# Reshaping a minibinder against a bacterial HU domain protein

The target is a bacterial HU domain-containing protein, a member of a family known for binding DNA. Its site combines helices, strands and loops, with a hydrophobic patch bordered by several acidic side chains.

Target sequence: MGEQSVQSLLPRVVPGKTVDKQEMIEHIKERTGFHKSDIVAMLAEIEDTLLHFLKMGRPVRLEGIGLFTTSVRLNGEVKVHFRLETHLKEQLNLSGAYTGQIKNKNHIGKSLADLQQIAQSNGGSS

The starting binder, 85 residues long: SSDDKAIFYMSMYQGFYLTSRFKRNPSKKTEKKLLKYLKKAKKKLKKRGMTGKFKKMIRNFAKFVKKVSPKLAKKLKKIVKKVKN

The two are predicted to dock like this:
């Protein structure tokens, strides 16, 4: 009971609207001046290359983005894993860099005991 | 043709990566890595008859870095002028 109540108090990302392919392409075009058709073609080549090597069981490293690997489940399903490149992880975690919405943001840094006390204070017949 | 397309767009991807790395951390080291790569890409793309695509790519990278380093943007524009068809 108390541990489940604490789970509702943990900081959690609230996802914003998903950036689709068209928004990605327009953003890159605006920043770089490359033609939309070249950006589309580059993304398509990356996709084709990624799938080609993942099908062969070869890990794929996209410099500046991260590493894609595969595993297989007991039922035979192939699952893809992704590890973000360290420099991107560091940039996201610079002070003030993350501007996304966080539920329970004021609870960041609190101990489990702190959160249990908050849950007891909020808990009740209300 | 299929190989040529892949070589060009993967060169573009790598160029984006190294240009972005320079913009994030302007230094002699990051500039040198970018310029060294572009010399290699120039040779590779010229060999495949893609000099025009190489020039266009470099012009765009010059524009991309201009606010951070007008000096590097000038170097990139000089590379474009020196590349023969």
């Amino acid at each position: 009971m108390g541990e489940q109540s604490v789970q509702s108090l943990l900081p959690r990302v609230v996802p914003g609207k998903t950036v689709d392919k068209q928004e990605m392409i327009e953003h890159i075009k605006e920043r770089t001046g490359f033609h939309k058709s070249d950006i589309v073609a580059m993304l398509a080549e990356i996709e084709d290359t990624l799938l080609h090597f993942l099908k062969m069981g070869r890990p794929v490293r996209l410099e500046g983005i991260g590493l894609f690997t595969t595993s297989v489940r007991l039922n035979g399903e192939v699952k893809v894993h992704f590890r973000l490149e360290t420099h991107l992880k560091e940039q996201l975690n610079l002070s003030g860099a993350y501007t996304g919405q966080i539920k329970n943001k004021n609870h960041i840094g609190k101990s489990l005991a702190d959160l249990q006390q908050i849950a007891q204070s909020n808990g009740g017949s209300s | 043709s299929s190989d040529d397309k892949a070589i060009f767009y993967m060169s573009m991807y790598q160029g984006f990566y190294l240009t972005s790395r320079f913009k994030r951390n302007p230094s002699k080291k990051t500039e040198k890595k970018l310029l060294k790569y572009l010399k290699k890409a120039k040779k590779k793309l010229k060999k495949r008859g893609m000099t025009g695509k190489f020039k266009k790519m470099i012009r765009n990278f010059a524009k991309f870095v201009k606010k951070v380093s007008p000096k590097l943007a000038k170097k990139l524009k000089k590379i474009v002028k020196k590349v023969k068809n």

The binder's first helix lies across the patch, while its third helix meets the loop around target Phe34. All structures and effects described here are computed predictions, and none has been confirmed by experiment. Each round makes one or more substitutions in the binder and compares the result with the running best.

## The central patch and its borders

Round 1 combines Tyr13Asn and Lys56Asn. Binder Tyr13 rests against target Met42, Ile46, Leu62 and Ile65 and hydrogen-bonds to the backbone of target Glu63, while binder Lys56 bonds to target His35 and Asp38. The pair is predicted to impair binding severely, and no reliable pose emerges. Losing a large ring from the hydrophobic patch is a likely cause, though the two effects cannot be separated.

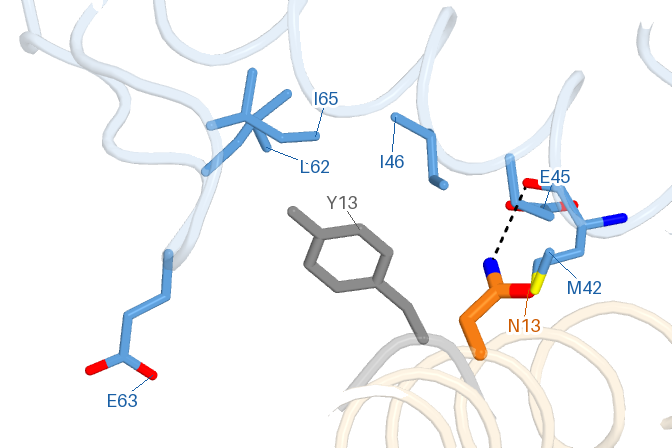
Tyr13Asn near target Met42, Ile46, Leu62 and Ile65, with the old side chain gray, the new one orange and target residues blue. These views use one predicted model apiece and draw its polar contacts as dashes; the text counts only contacts that most of the models share.

Round 2 tries Tyr9His and Phe61Ile. Binder Tyr9 hydrogen-bonds to target Asp38 and lies against Ala41, Met42 and Glu45 on the same helix; binder Phe61 touches target Phe34. Predicted binding diminishes sharply, leaving the binder's placement uncertain. Both replacements are smaller and may cover the site less well.

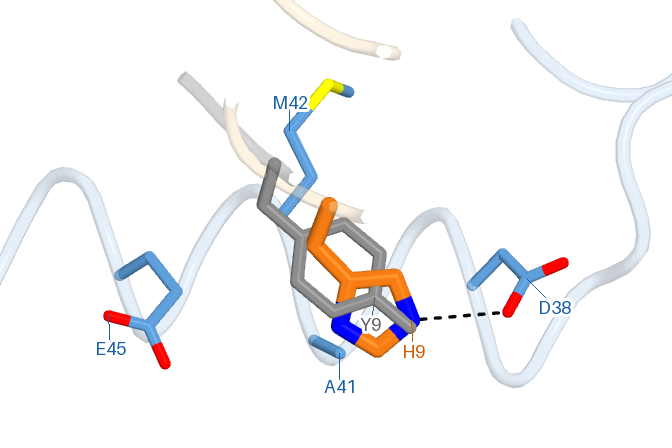
Tyr9His beside target Asp38, Ala41, Met42 and Glu45.

Round 3 makes Lys23Ile and Arg24Met. Binder Lys23 sits near the similarly charged target Arg31, and binder Arg24 hydrogen-bonds to target His87 and touches target Gln91. The changes are predicted to improve binding, and this becomes the running best. Binder Ile23 has no consistent partner, Met24 leans on target His87, and binder Phe64 gains contact with target Arg31. Relief of charge repulsion plausibly contributes.

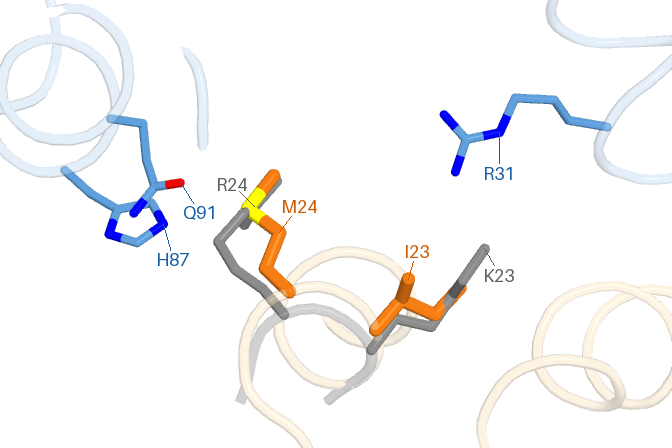
Lys23Ile and Arg24Met with target Arg31, His87 and Gln91.

## The acidic helix face

Round 4 pairs Ala6Val with Asn60Asp. Binder Ala6 only grazes target Glu45, and binder Asn60 rests on target Phe34. This variant is predicted to diminish binding. The valine brushes target Glu45 and Thr49, while the aspartate keeps the Phe34 contact but puts negative charge near target Asp38. Binder Met57 also loses touch with target Phe34. Repulsion is a reasonable suspect, although the valine may share the blame.

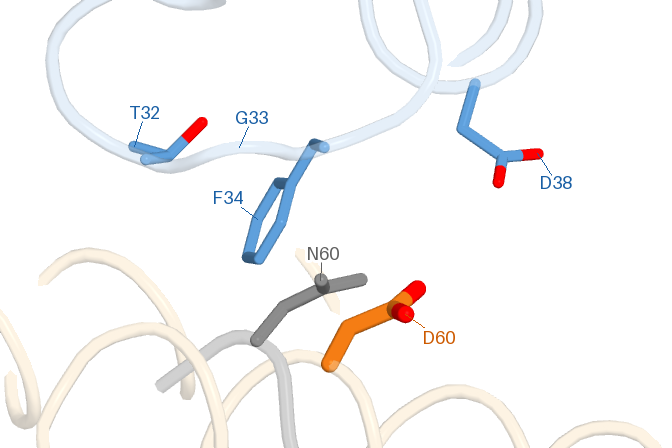
Asn60Asp near target Phe34 and Asp38.

Round 5 introduces Lys5Arg at a position with no lasting target contact. Predicted binding is essentially unchanged, so the lysine stays. The arginine does form a salt bridge with target Glu45, but such a pairing may barely repay the cost of displacing water.

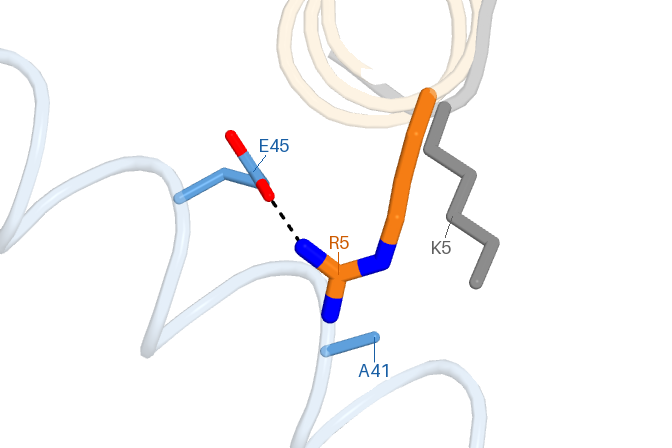
Lys5Arg beside target Ala41 and Glu45.

## Along the binder's first helix

Round 6 brings together Tyr17Glu, Arg21Tyr and Met57Phe. Binder Tyr17 lies on target Glu63 and Gly64, Arg21 pairs with target Glu85 and touches target His87, and Met57 meets target Phe34. The trio is predicted to impair binding greatly, with no dependable pose. Adding a negative charge and removing a positive one near target glutamates could explain this, as could crowding by the new rings.

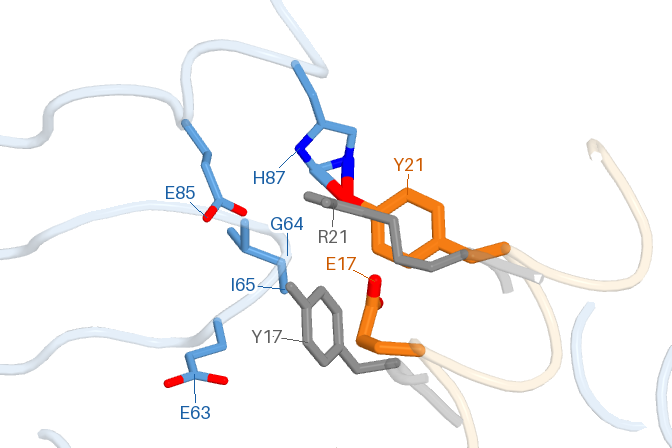
Tyr17Glu and Arg21Tyr with target Glu63, Gly64, Glu85 and His87.

Round 7 tests Met12Phe alone. The methionine nestles among target Phe34, Asp38, Ile39 and Met42. The substitution is predicted to diminish binding drastically, and the complex becomes poorly defined. A flexible chain probably fits this space in a way that a rigid ring cannot.

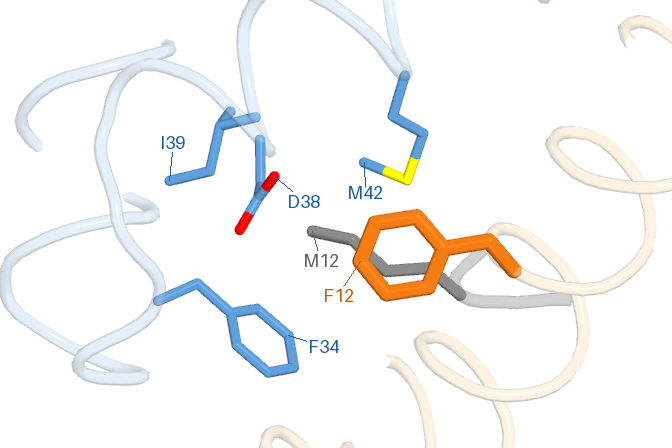
Met12Phe among target Phe34, Asp38, Ile39 and Met42.

Round 8 makes Thr19Val, replacing a residue that has no regular partner on the target. Predicted binding holds level, and the change is not kept. The valine also stays clear of the target, which probably explains the indifference.

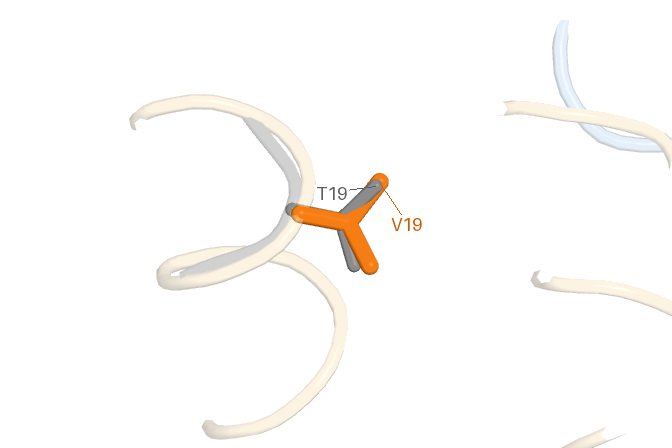
Thr19Val, with no target residue near enough to draw.

Round 9 combines Met10Asp and Met12Tyr. Binder Met10 touches target Glu45, while Met12 occupies its niche by target Phe34 and Met42. Binding is predicted to be badly impaired, and the binder cannot be placed reliably. The tyrosine may repeat the phenylalanine's problem of fit, and the aspartate may be repelled by target Glu45.

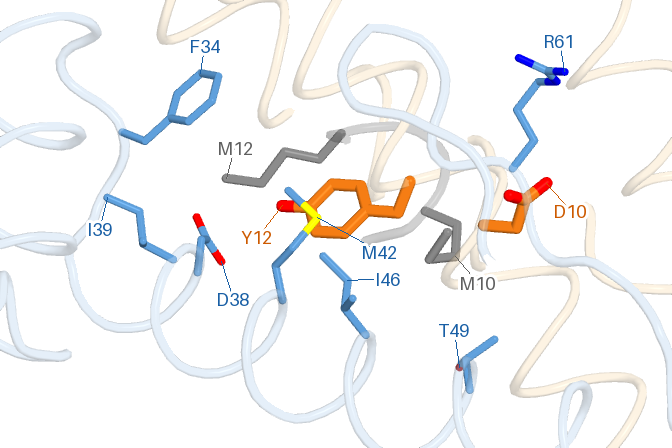
Met10Asp and Met12Tyr near target Phe34, Asp38, Met42 and Ile46.

## The edge at target Arg31 and Thr32

Round 10 tries Ala6Gly and Phe64Tyr. The alanine skims target Glu45, and the phenylalanine sits against target Arg31 and Thr32. Together they are predicted to diminish binding, and the pose is too uncertain to yield contacts. Glycine may loosen the first helix, or the added hydroxyl may be poorly accommodated.

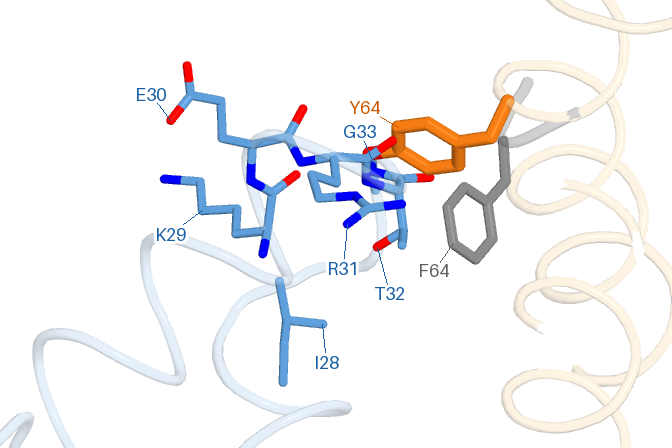
Phe64Tyr, laid onto the earlier design's pose, near target Arg31 and Thr32.

Round 11 replaces the same ring beside target Arg31 and Thr32, this time with Phe64Trp alone. The predicted effect is neutral, so the running best stands. Tryptophan retains only the contact with target Thr32, but this edge apparently has room for a larger ring.

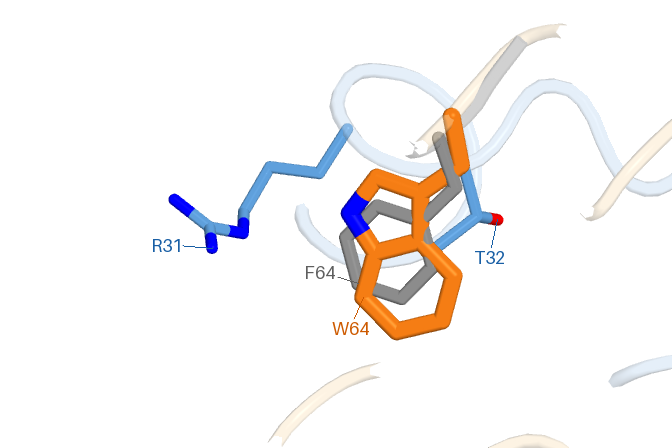
Phe64Trp beside target Arg31 and Thr32.

## The loop at target Glu63 and Gly64

Round 12 makes Tyr17Val, where the tyrosine covers target Glu63 and Gly64. This is predicted to boost binding and is carried forward. Valine touches both loop residues, and binder Arg21 gains a salt bridge with target Glu63. The compact side chain may leave room for that pairing while preserving the packing.

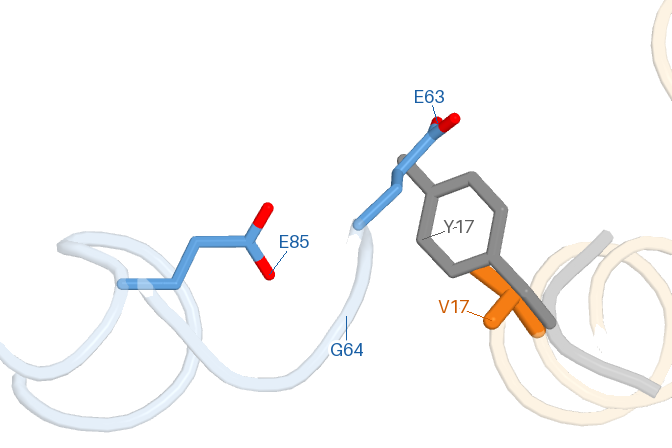
Tyr17Val with target Glu63, Gly64 and Glu85.

Round 13 follows with Val17Lys, replacing the valine that rests on this loop. Despite the nearby target glutamate, the lysine is predicted to impair binding heavily, and no trustworthy pose remains. The position seems to reward close, uncharged packing more than a long chain of complementary charge.

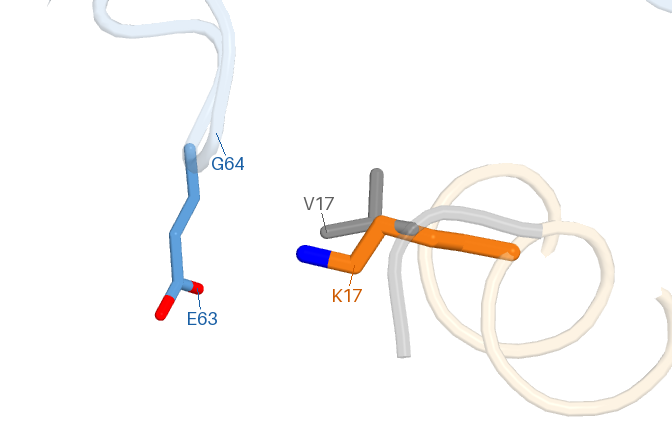
Val17Lys beside target Glu63 and Gly64.

## Around target Asp38

Round 14 combines Met24Asp, Asn60Gln and Phe64Trp. In the running best, the methionine touches target Gln91, the asparagine target Phe34, and the phenylalanine target Arg31 and Thr32. The set is predicted to improve binding, and all three are kept.

Binder Gln60 lies against target Phe34 and His35, hydrogen-bonding to the latter's backbone and to target Asp38. Binder Asp24 has no stable contact, and Trp64 touches target Thr32. Meanwhile, binder Lys56 loses its salt bridge to target Asp38, and binder Met57 parts from target Phe34. Glutamine's longer reach is an appealing explanation, since the tryptophan alone made little difference, but the aspartate may also contribute.

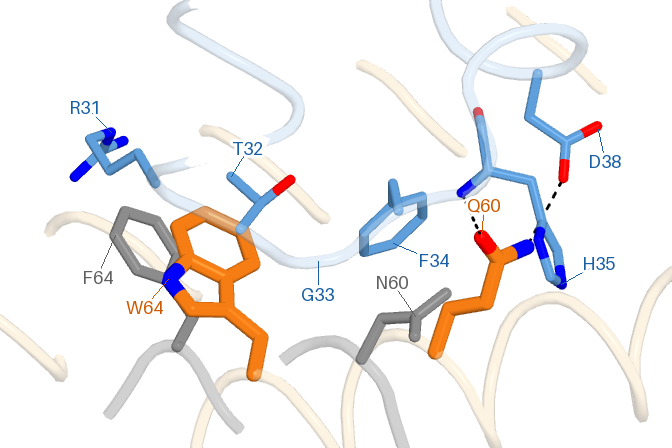
Asn60Gln and Phe64Trp with target Thr32, Phe34, His35 and Asp38.

Round 15 makes Ser20Asp and Lys56Arg, at two positions that currently lack firm target contacts. Predicted binding stays about the same, and neither is adopted. The aspartate forms a salt bridge with target Arg31 and the arginine with target Asp38, suggesting again that an extra charge pair need not bring a net gain.

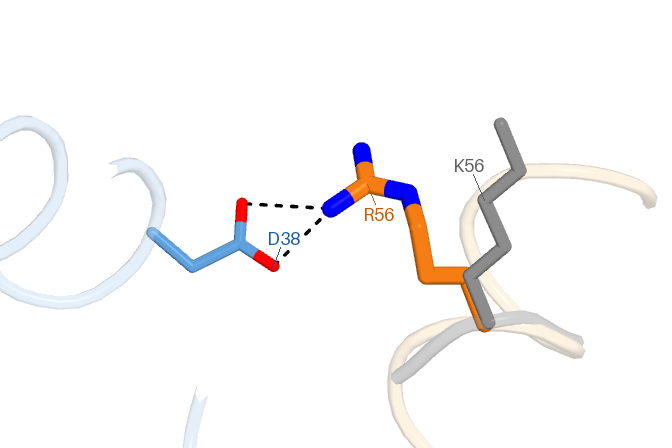
Lys56Arg beside target Asp38.

Round 16 tests Tyr9His by itself. The tyrosine still hydrogen-bonds to target Asp38 and spans target Ala41, Met42 and Glu45. The change is predicted to diminish binding steeply. Histidine keeps the latter three contacts but no longer reaches target Asp38. Binder Met10 loses target Ile46 and binder Gln60 loses target His35, although binder Trp64 gains target Arg31. Tyrosine's length and hydroxyl probably help seat both helices.

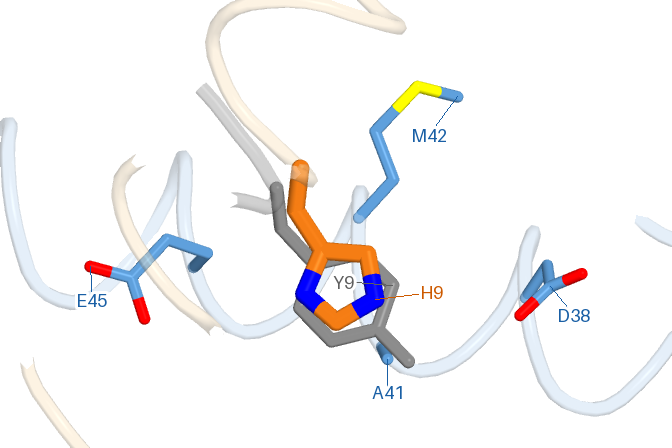
Tyr9His against target Asp38, Ala41, Met42 and Glu45.

## The whole interface

The overall best is the design from round 14, which is predicted to bind far better than the start. Its net substitutions are Tyr17Val, Lys23Ile, Arg24Asp, Asn60Gln and Phe64Trp.

Final sequence: SSDDKAIFYMSMYQGFVLTSRFIDNPSKKTEKKLLKYLKKAKKKLKKRGMTGKFKKMIRQFAKWVKKVSPKLAKKLKKIVKKVKN

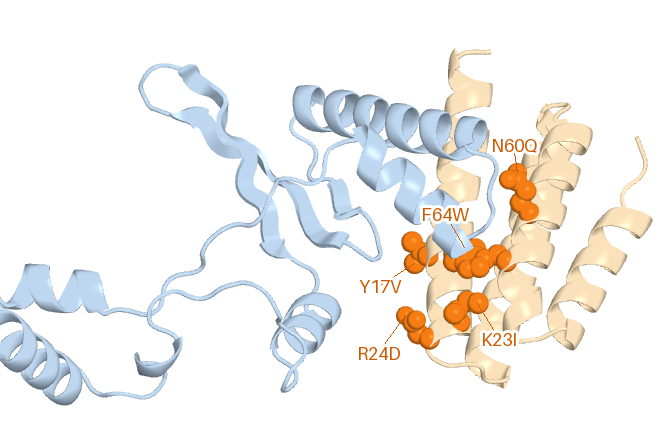
The final complex, with the target pale blue, the binder pale orange and side chains that differ from the start as orange spheres.

The predictions favor a binder whose first helix covers the patch around target Met42 with Tyr9, Met12, Tyr13 and Phe16. Single substitutions support tyrosine at position 9 and flexible methionine at 12; the case for Tyr13 rests on a paired change, and that for Phe16 on contacts alone. At target Glu63, the favored arrangement is a compact binder Val17, flanked by hydrogen-bonding Gln14 and positively charged Arg21. On the binder's third helix, it is a neutral, polar Gln60 reaching target His35 and Asp38, with Phe61 on target Phe34 and phenylalanine or tryptophan at 64.

The predictions argue against rings at binder position 12, histidine at 9 and lysine at 17. Combined changes also caution against negative charge at 10, 17 or 60 and positive charge beside target Arg31. Extra salt bridges at the rim offer little predicted benefit, so preserving the fit over the central patch comes first.